Nanobody mutations against an ascorbate-specific PTS EIIA component

The target is the ascorbate-specific PTS system EIIA component from Enterobacterales.

Target sequence: MQVPEFIGYRFTHSNADWQQAIHKCSEPLLKTGLIASDYVDAIISETLENGPWYIISPGFALPHARPEQGVLTTRTSFSLLRLAHPVVFDNGDPASLIIILAAGSGQQHIKAITQLFTWLDDGRLENILHASNQAELDLLLVPE

Starting nanobody, numbered sequentially along the chain: EVQLVESGGGLVQAGGSLRLSCVASGIITDNSALAWYRQPPGNERDWVATIFGTTTLYADSVKGRFTVSRDNAKNTLYLQMNSLEPEDTATYYCWDFQRMIWGQGTLVTVSS

Predicted structure:
């Protein structure tokens, strides 16, 4: 099983609105130069225009935009933010887990989604959603 | 160019059932991440259900009433909707996370 490359993952107790949470989740990808700020802007703009179409369960959001909208890497990478206090999108949907995907092409996007969901399958998503601190999150995301 | 086509919508009385289909013109596998969303009249599109691998996930408002499934041999995603309520009235869309494509939608109207 290939483990997704999480450039950063973090458990936070901070209260945030959904835009702040997306920015916070993006920070590891921004700081390492894997995405431009335009990519984060595109995610927020699409969400404002079309709603949080990337909510995929109670509490889990997978924000992303098209690779040409600001992905700077040729490889797949992810960043994860787990929130003790769920953020609420404008349509009322909550998220306490945000994973942002950076993939450099349409084909790499397909591969990244396949890798992520294969990794989340078989109970892992539920375990991550029930993590209550950074130490529990570390145990779930640290590769062997 | 892969397309998703939803069908099976219609008018149904409260308490009734419908089964929606979403047929893909491309290959669906166990590794596909697929979802149903719905857009009530005059409102934003809301998440309903997701299927990937052995995992199925449901919005709280439909849990216990709706079942998502797929038939890879037919490249089809299904949504079985039971115990329908007027609040389930919406256009239902399927979504492919890998391909980033939407279907055109199928209208479900639940009358009291």
């Amino acid at each position: 099983m290939q483990v997704p490359e999480f450039i950063g993952y973090r458990f936070t107790h901070s209260n945030a609105d959904w835009q702040q949470a997306i920015h916070k989740c993006s920070e590891p990808l921004l700081k390492t130069g894997l995405i431009a700020s335009d990519y984060v802007d595109a995610i927020i703009s699409e969400t404002l225009e079309n709603g949080p179409w990337y909510i995929i369960s109670p509490g889990f959001a997978l924000p992303h935009a098209r690779p040409e909208q600001g992905v700077l890497t040729t490889r797949t990478s992810f960043s994860l933010l787990r929130l003790a206090h769920p953020v609420v999108f404008d349509n009322g949907d909550p998220a306490s887990l945000i994973i942002i995907l950076a993939a450099g092409s349409g084909q790499q996007h397909i591969k990244a989604i396949t890798q992520l969901f294969t990794w989340l399958d078989d109970g892992r998503l539920e375990n991550i959603l029930h993590a209550s601190n950074q130490a529990e999150l570390d145990l779930l995301l640290v590769p062997e | 160019e892969v397309q998703l086509v939803e069908s099976g919508g219609g008018l149904v009385q409260a308490g009734g059932s419908l089964r929606l289909s979403c047929v893909a013109s491309g290959i669906i596998t166990d590794n596909s991440a697929l979802a149903w969303y719905r857009q009530p009249p005059g409102n934003e599109r809301d998440w309903v259900a997701t299927i990937f691998g052995t995992t199925t996930l449901y919005a709280d408002s439909v849990k216990g009433r709706f079942t998502v499934s797929r038939d890879n041999a037919k490249n089809t995603l299904y949504l079985q909707m039971n115990s329908l309520e007027p609040e389930d009235t919406a256009t239902y869309y399927c979504w492919d996370f890998q391909r980033m494509i939407w279907g055109q939608g199928t209208l479900v109207t639940v009358s009291s």

All structures and binding outcomes here are predictions from a scored model of the interface, not measurements.

1. Problem: How does the nanobody fare with p.Thr55Tyr+p.Phe97Ile? Solution: It is predicted to bind far worse than the starting baseline, with no reliable docked structure. In the baseline, Thr55 of CDR2 hydrogen-bonds to target Asp121, while Phe97 of CDR3 rests on target Ile56 and bonds through its backbone to target His109. Crowding a small polar site or removing the ring could each explain the loss.

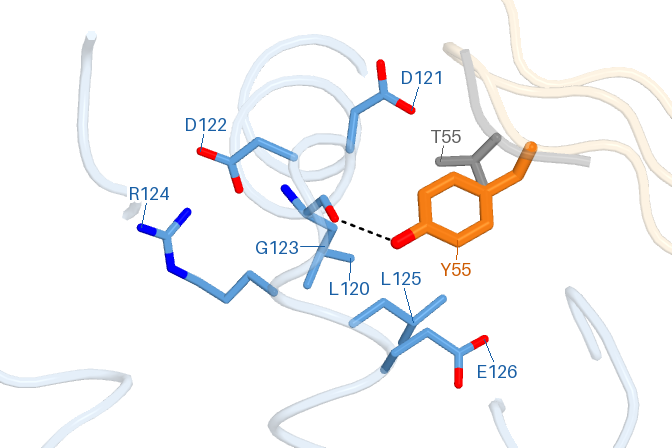
Mutation p.Thr55Tyr near target Asp121 and Leu125, with the old side chain gray, the new one orange and target residues blue. In every panel, a dashed line is a polar contact in that particular model; the text follows the consensus of the predictions, so the two can differ.

2. Problem: What does p.Asn31Pro+p.Ala33Tyr do in CDR1? Solution: The score is about level, and the baseline stays. Pro31 gives up the contact Asn31 makes with target Thr114, but Tyr33 covers target Ile113, Thr114 and Phe117, where alanine reaches only Phe117. Binder Phe52, Phe97 and Gln98 also gain contacts. Gains and losses may cancel.

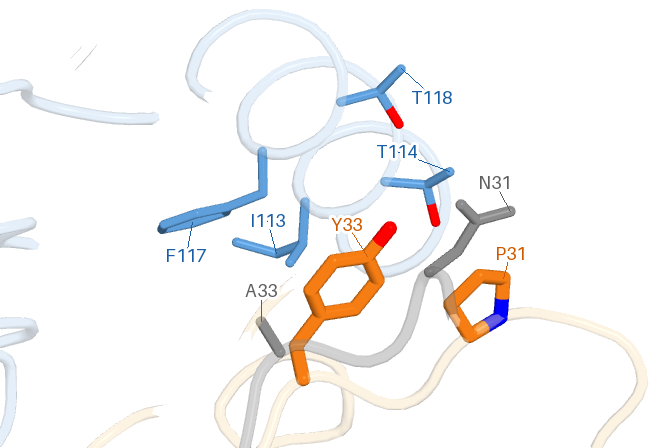
Mutations p.Asn31Pro+p.Ala33Tyr beside target Ile113, Thr114, Phe117 and Thr118.

3. Problem: What follows from p.Ala33Leu+p.Leu57Asp? Solution: This pair is far inferior by the score, and its placement is uncertain. Baseline Ala33 touches target Phe117, and Leu57 of CDR2 lies against target Ser57. Burying an aspartate where leucine sits could be costly, though Leu33 may also fit poorly.

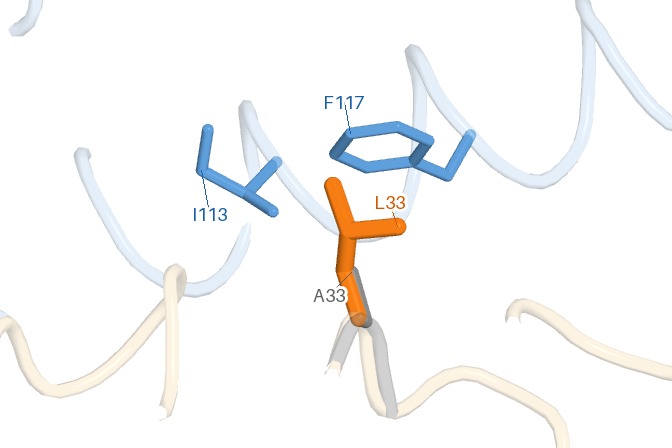
Mutation p.Ala33Leu laid onto the baseline's pose, near target Ile113 and Phe117.

4. Problem: How does p.Phe52Leu+p.Phe97Gly compare with the baseline? Solution: Predicted binding is far worse, with no dependable arrangement. Phe52 of CDR2 ordinarily lies against target Phe117, Leu120 and Asp121, and Phe97 against target Ile56. Removing both rings probably strips away hydrophobic packing, and glycine may loosen CDR3.

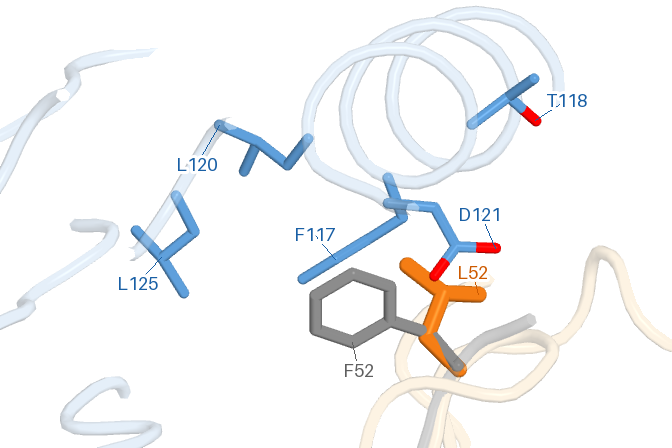
Mutation p.Phe52Leu laid onto the baseline's pose, near target Phe117, Leu120 and Asp121.

5. Problem: What is the effect of p.Tyr58Met+p.Gln98Asp? Solution: The variant is predicted to bind worse. In CDR2, Met58 loses the faint contact of Tyr58 with target Pro58. In CDR3, Asp98 keeps glutamine's packing on target Ile110 and Ile113 and its hydrogen bond to target Thr114, adding a backbone bond to target His109. Binder Asn31 also gains a bond to target Thr118. The contacts do not explain the decline, although a charge beside two isoleucines may be costly.

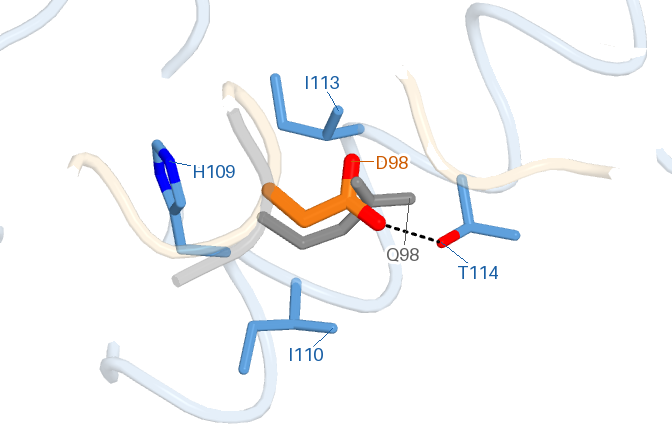
Mutation p.Gln98Asp among target His109, Ile110, Ile113 and Thr114.

6. Problem: Where does p.Gly53Ser+p.Phe97Tyr leave the design? Solution: Predicted binding is essentially unchanged, so neither mutation is kept. Ser53 in CDR2 only grazes target Asp121, as glycine does. Tyr97 preserves the contacts with target Ile56 and His109 and adds a hydrogen bond to the backbone of target Ile55. Elsewhere, binder Arg45 gains a hydrogen bond, while binder Trp47 and Thr54 each lose one. Retaining a ring at 97 seems to preserve the fit.

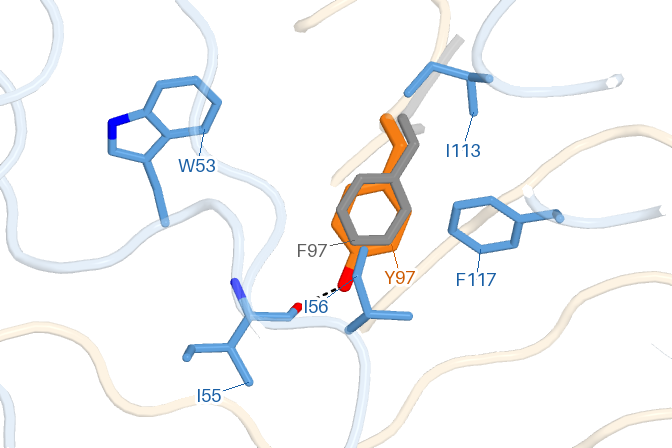
Mutation p.Phe97Tyr near target Trp53, Ile55, Ile56 and Ile113.

7. Problem: What happens with p.Ala33Thr+p.Met100Lys? Solution: The result is inferior by the score. Thr33 still touches target Phe117. In CDR3, Lys100 keeps methionine's contact with target His64 but not with target His109. Binder Phe97 packs more widely yet loses its backbone bond to target His109, and binder Gln98 loses its bond to target Thr114. A looser hold on that helix may be the cause.

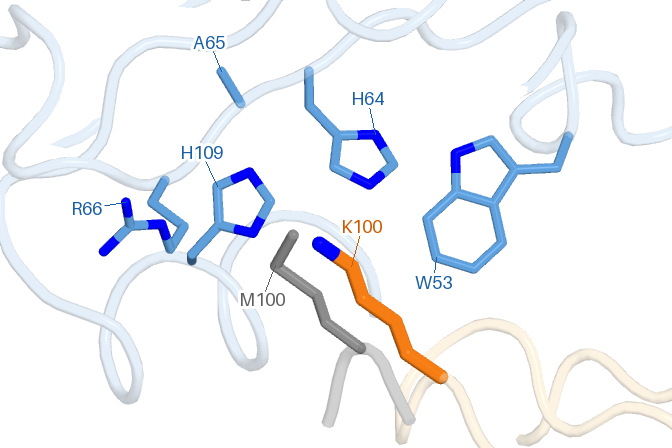
Mutation p.Met100Lys near target His64, Arg66 and His109.

8. Problem: How does the design respond to p.Asn31Ala+p.Leu57Trp? Solution: It is predicted to bind far better and becomes the baseline. Ala31 only brushes target Thr114, on which asparagine packs. Trp57 keeps leucine's contact with target Ser57 and extends to target Pro58 and Leu125. Its broad ring plausibly covers more nonpolar surface, though the two mutations are not separated. Other contacts shift: binder Phe52 trades target Leu120 for Thr118, and binder Arg45 bonds through its backbone to target Asn91. Binder Trp47 loses its hydrogen bond, and Thr50 its packing, with target Ile56.

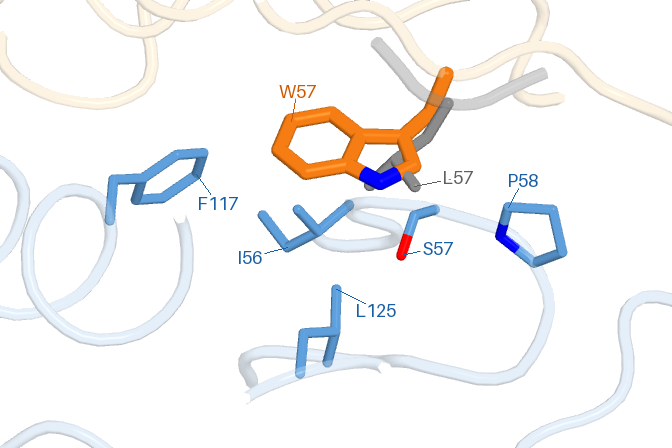
Mutation p.Leu57Trp near target Ser57, Pro58 and Leu125.

9. Problem: What comes of adding p.Thr50Ile+p.Phe97Asn? Solution: The pair is far inferior to the new baseline by the score, and the model cannot settle on a complex. Thr50 of CDR2 hydrogen-bonds to the backbone of target Ile56, which an isoleucine side chain cannot do. Phe97 now packs against target Tyr54 and Ile56, and small, polar asparagine is probably a poor substitute.

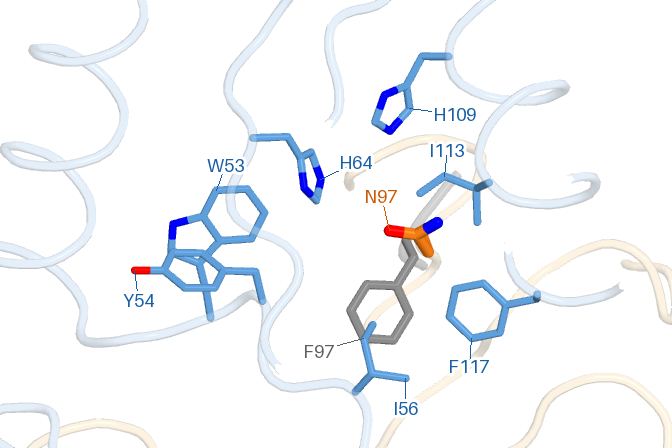
Mutation p.Phe97Asn laid onto the baseline's pose, near target Tyr54, Ile56 and His109.

10. Problem: How does p.Ala33Lys+p.Tyr58Met fare? Solution: Far worse binding is predicted, without a trustworthy structure. Lysine brings a charge to where Ala33 meets the nonpolar ring of target Phe117, which may be unfavorable. Tyr58 hardly reaches target Pro58, but p.Tyr58Met also features in the decline at step 5, so it may share the blame.

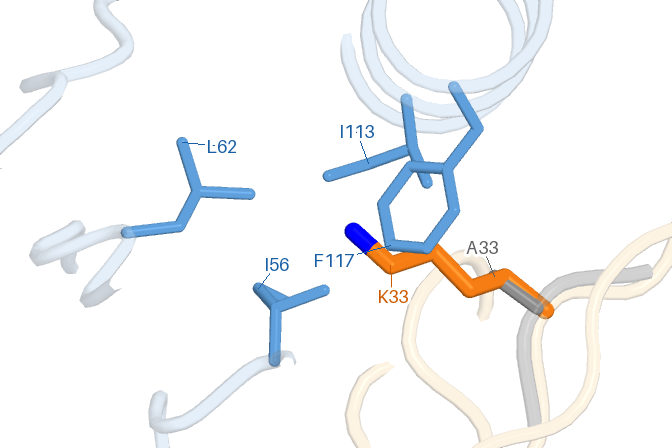
Mutation p.Ala33Lys laid onto the baseline's pose, near target Ile56, Leu62, Ile113 and Phe117.

11. Problem: What does p.Phe52Ser+p.Phe97Met do? Solution: By the score it is far inferior, and its docking is unresolved. Baseline Phe52 covers target Phe117 and Thr118, and Phe97 covers target Tyr54 and Ile56. Serine offers little packing surface, and methionine, though hydrophobic, lacks a flat, rigid face. As in step 4, losing both rings is the likely cause.

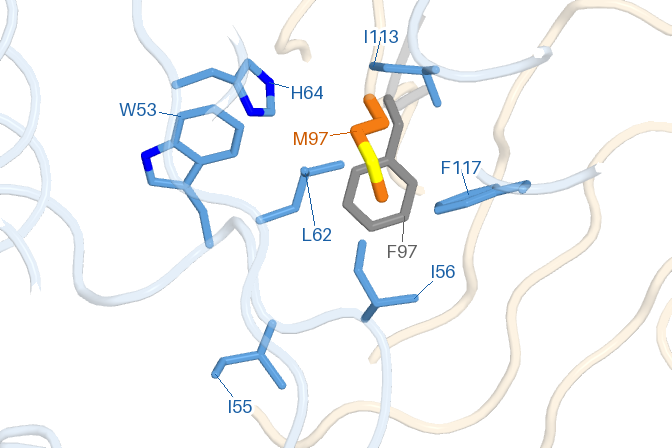
Mutation p.Phe97Met near target Trp53, Ile55, Ile56 and Leu62.

12. Problem: What is the outcome of p.Phe52Met+p.Met100Trp? Solution: This variant is predicted to bind far worse, and no placement is convincing. Baseline Met100 fits among target Trp53, His64, Arg66 and His109, with a backbone bond to Arg66. Rigid tryptophan may not suit that space, while Met52 removes the ring that meets target Phe117.

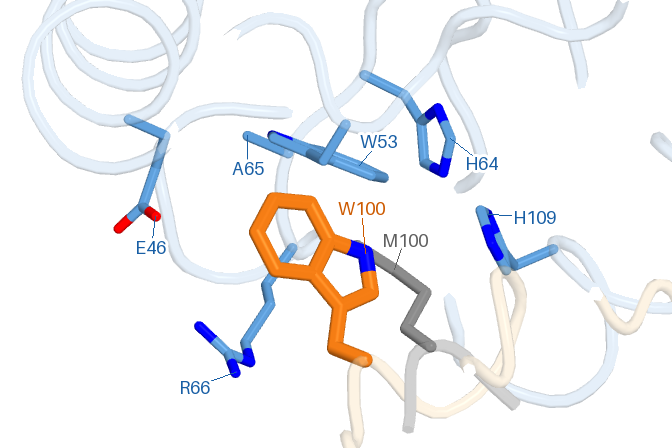
Mutation p.Met100Trp near target Trp53, His64, Arg66 and His109.

13. Problem: How does p.Ala33Ser+p.Phe52Ile compare? Solution: It proves far inferior by the score, with an uncertain binding arrangement. Both original side chains touch target Phe117. Serine adds polarity beside that ring and isoleucine removes an aromatic partner, so both may weaken the same patch.

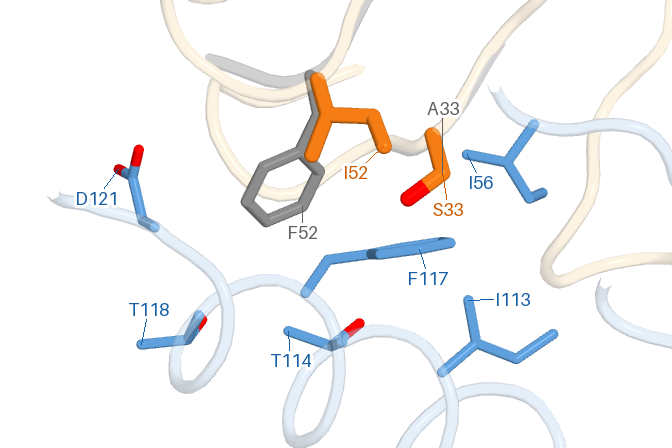
Mutations p.Ala33Ser+p.Phe52Ile near target Ile113, Phe117 and Thr118.

14. Problem: What results from p.Ala31Thr+p.Phe97Ser? Solution: The design is predicted to bind far worse. Thr31 sits more firmly on target Thr114 than alanine does. Ser97, however, only skims target His109 and Ile113, losing the packing on target Tyr54 and Ile56 and the backbone bond to His109. These contacts point to the missing ring as the likelier cause.

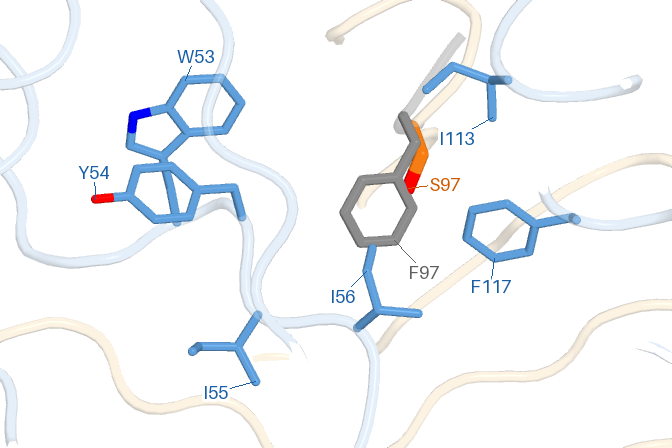
Mutation p.Phe97Ser near target Tyr54, Ile56 and Ile113.

15. Problem: What changes with p.Ala31Ser+p.Ala33Phe? Solution: The variant is far inferior by the score and cannot be placed with confidence. Baseline Ala31 has little contact with target Thr114, and Ala33 rests on target Phe117. Bulk alone is an unconvincing explanation, since step 2 tolerates Tyr33, albeit with different residues at binder positions 31 and 57. The contacts leave this result unexplained.

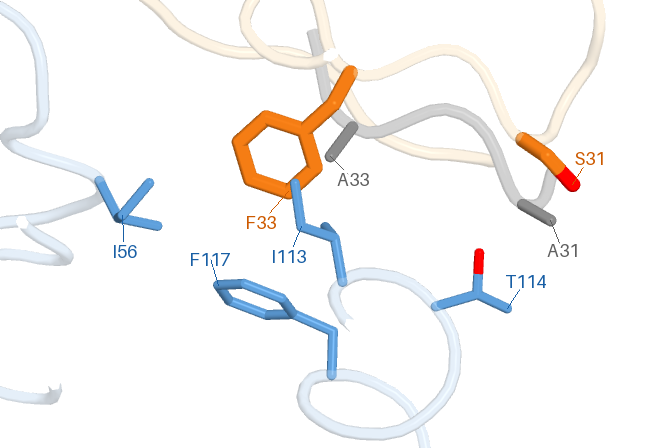
Mutations p.Ala31Ser+p.Ala33Phe near target Ile113, Thr114 and Phe117.

16. Problem: How does the baseline respond to p.Phe52Ile+p.Tyr58Phe? Solution: Predicted binding becomes far worse. Phe58 grazes target Pro58 just as tyrosine does. Ile52 keeps target Phe117 but loses Thr118, binder Trp57 loses target Leu125, and binder Arg45 loses its bond to target Asn91. The ring at 52 may therefore help position its neighbors as well as pack directly.

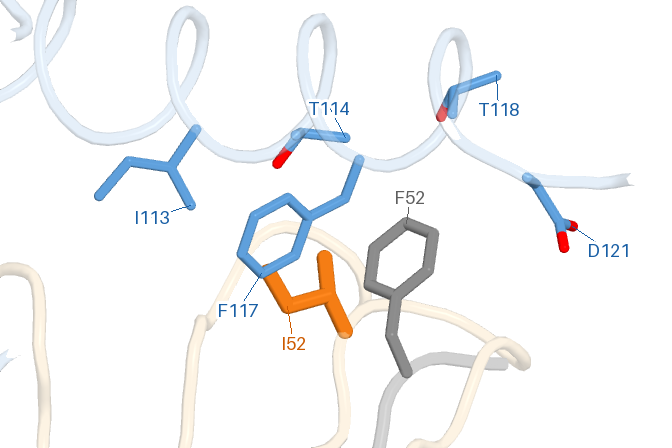
Mutation p.Phe52Ile near target Phe117, Thr118 and Asp121.

17. Problem: What is the effect of p.Ala31Arg+p.Met100Arg? Solution: The pair is superior by the score and becomes the baseline. Arg31 packs on target Thr114, which alanine scarcely reaches, and hydrogen-bonds to target Thr118. Arg100 keeps target Trp53 and His109 and bonds to the backbone of target Ala65. It gives up methionine's contacts with target His64 and Arg66, and its charge lies near the like charge of Arg66. The new bonds may outweigh these costs, though neither mutation can be credited alone. Positive charge at 100 seems insufficient by itself, given the lysine variant in step 7.

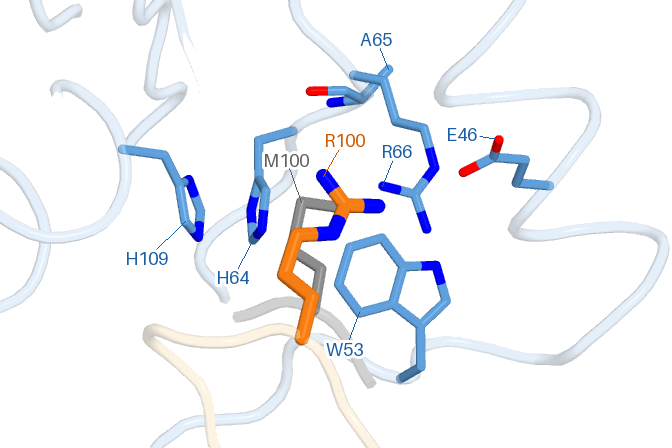
Mutation p.Met100Arg near target Trp53, Ala65, Arg66 and His109.

The best design overall comes from steps 8 and 17 and carries p.Asn31Arg+p.Leu57Trp+p.Met100Arg. It is predicted to bind far better than the starting nanobody, and its interface is modelled with confidence.

Final sequence: EVQLVESGGGLVQAGGSLRLSCVASGIITDRSALAWYRQPPGNERDWVATIFGTTTWYADSVKGRFTVSRDNAKNTLYLQMNSLEPEDTATYYCWDFQRRIWGQGTLVTVSS

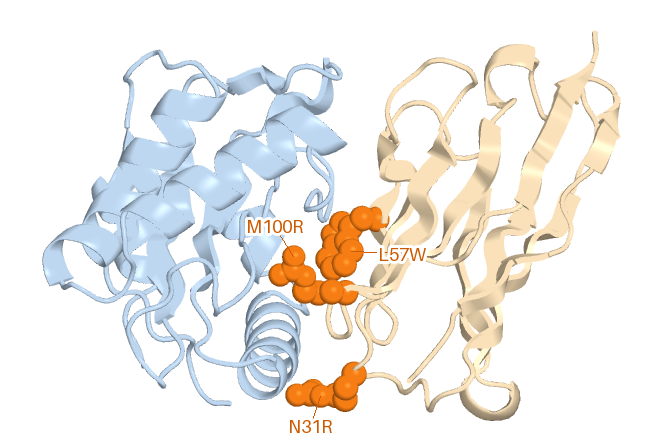
The whole final complex, with the target pale blue, the binder pale orange and side chains that differ from the start as orange spheres.

What does this target want from a binder? The predictions favor aromatic rings at three binder positions: Phe52 against target Phe117 and Thr118, Trp57 across target Ser57, Pro58 and Leu125, and Phe97 on target Ile56, where tyrosine also appears acceptable. Binder Tyr37, Trp47, Trp95 and Trp102, never mutated here, cover the target loop from Trp53 to Pro58.

Around this core, the predictions favor polar side chains that reach a hydrogen-bond partner. Binder Thr50 meets the backbone of target Ile56, Thr55 meets target Asp121, and Gln98 meets target Thr114. The long arginines at binder positions 31 and 100 pack along the surface while reaching target Thr118 and the backbone of target Ala65.

Above all, the predictions argue against nonaromatic residues at binder positions 52 and 97, since every such variant is far inferior by the score. No replacement of binder Ala33 or Tyr58 comes with a gain. Variants with Ile50, Tyr55, Asp57, Asp98, Lys100 or Trp100 in the binder also fall behind. Because all mutations come in pairs, each single-position preference remains an inference.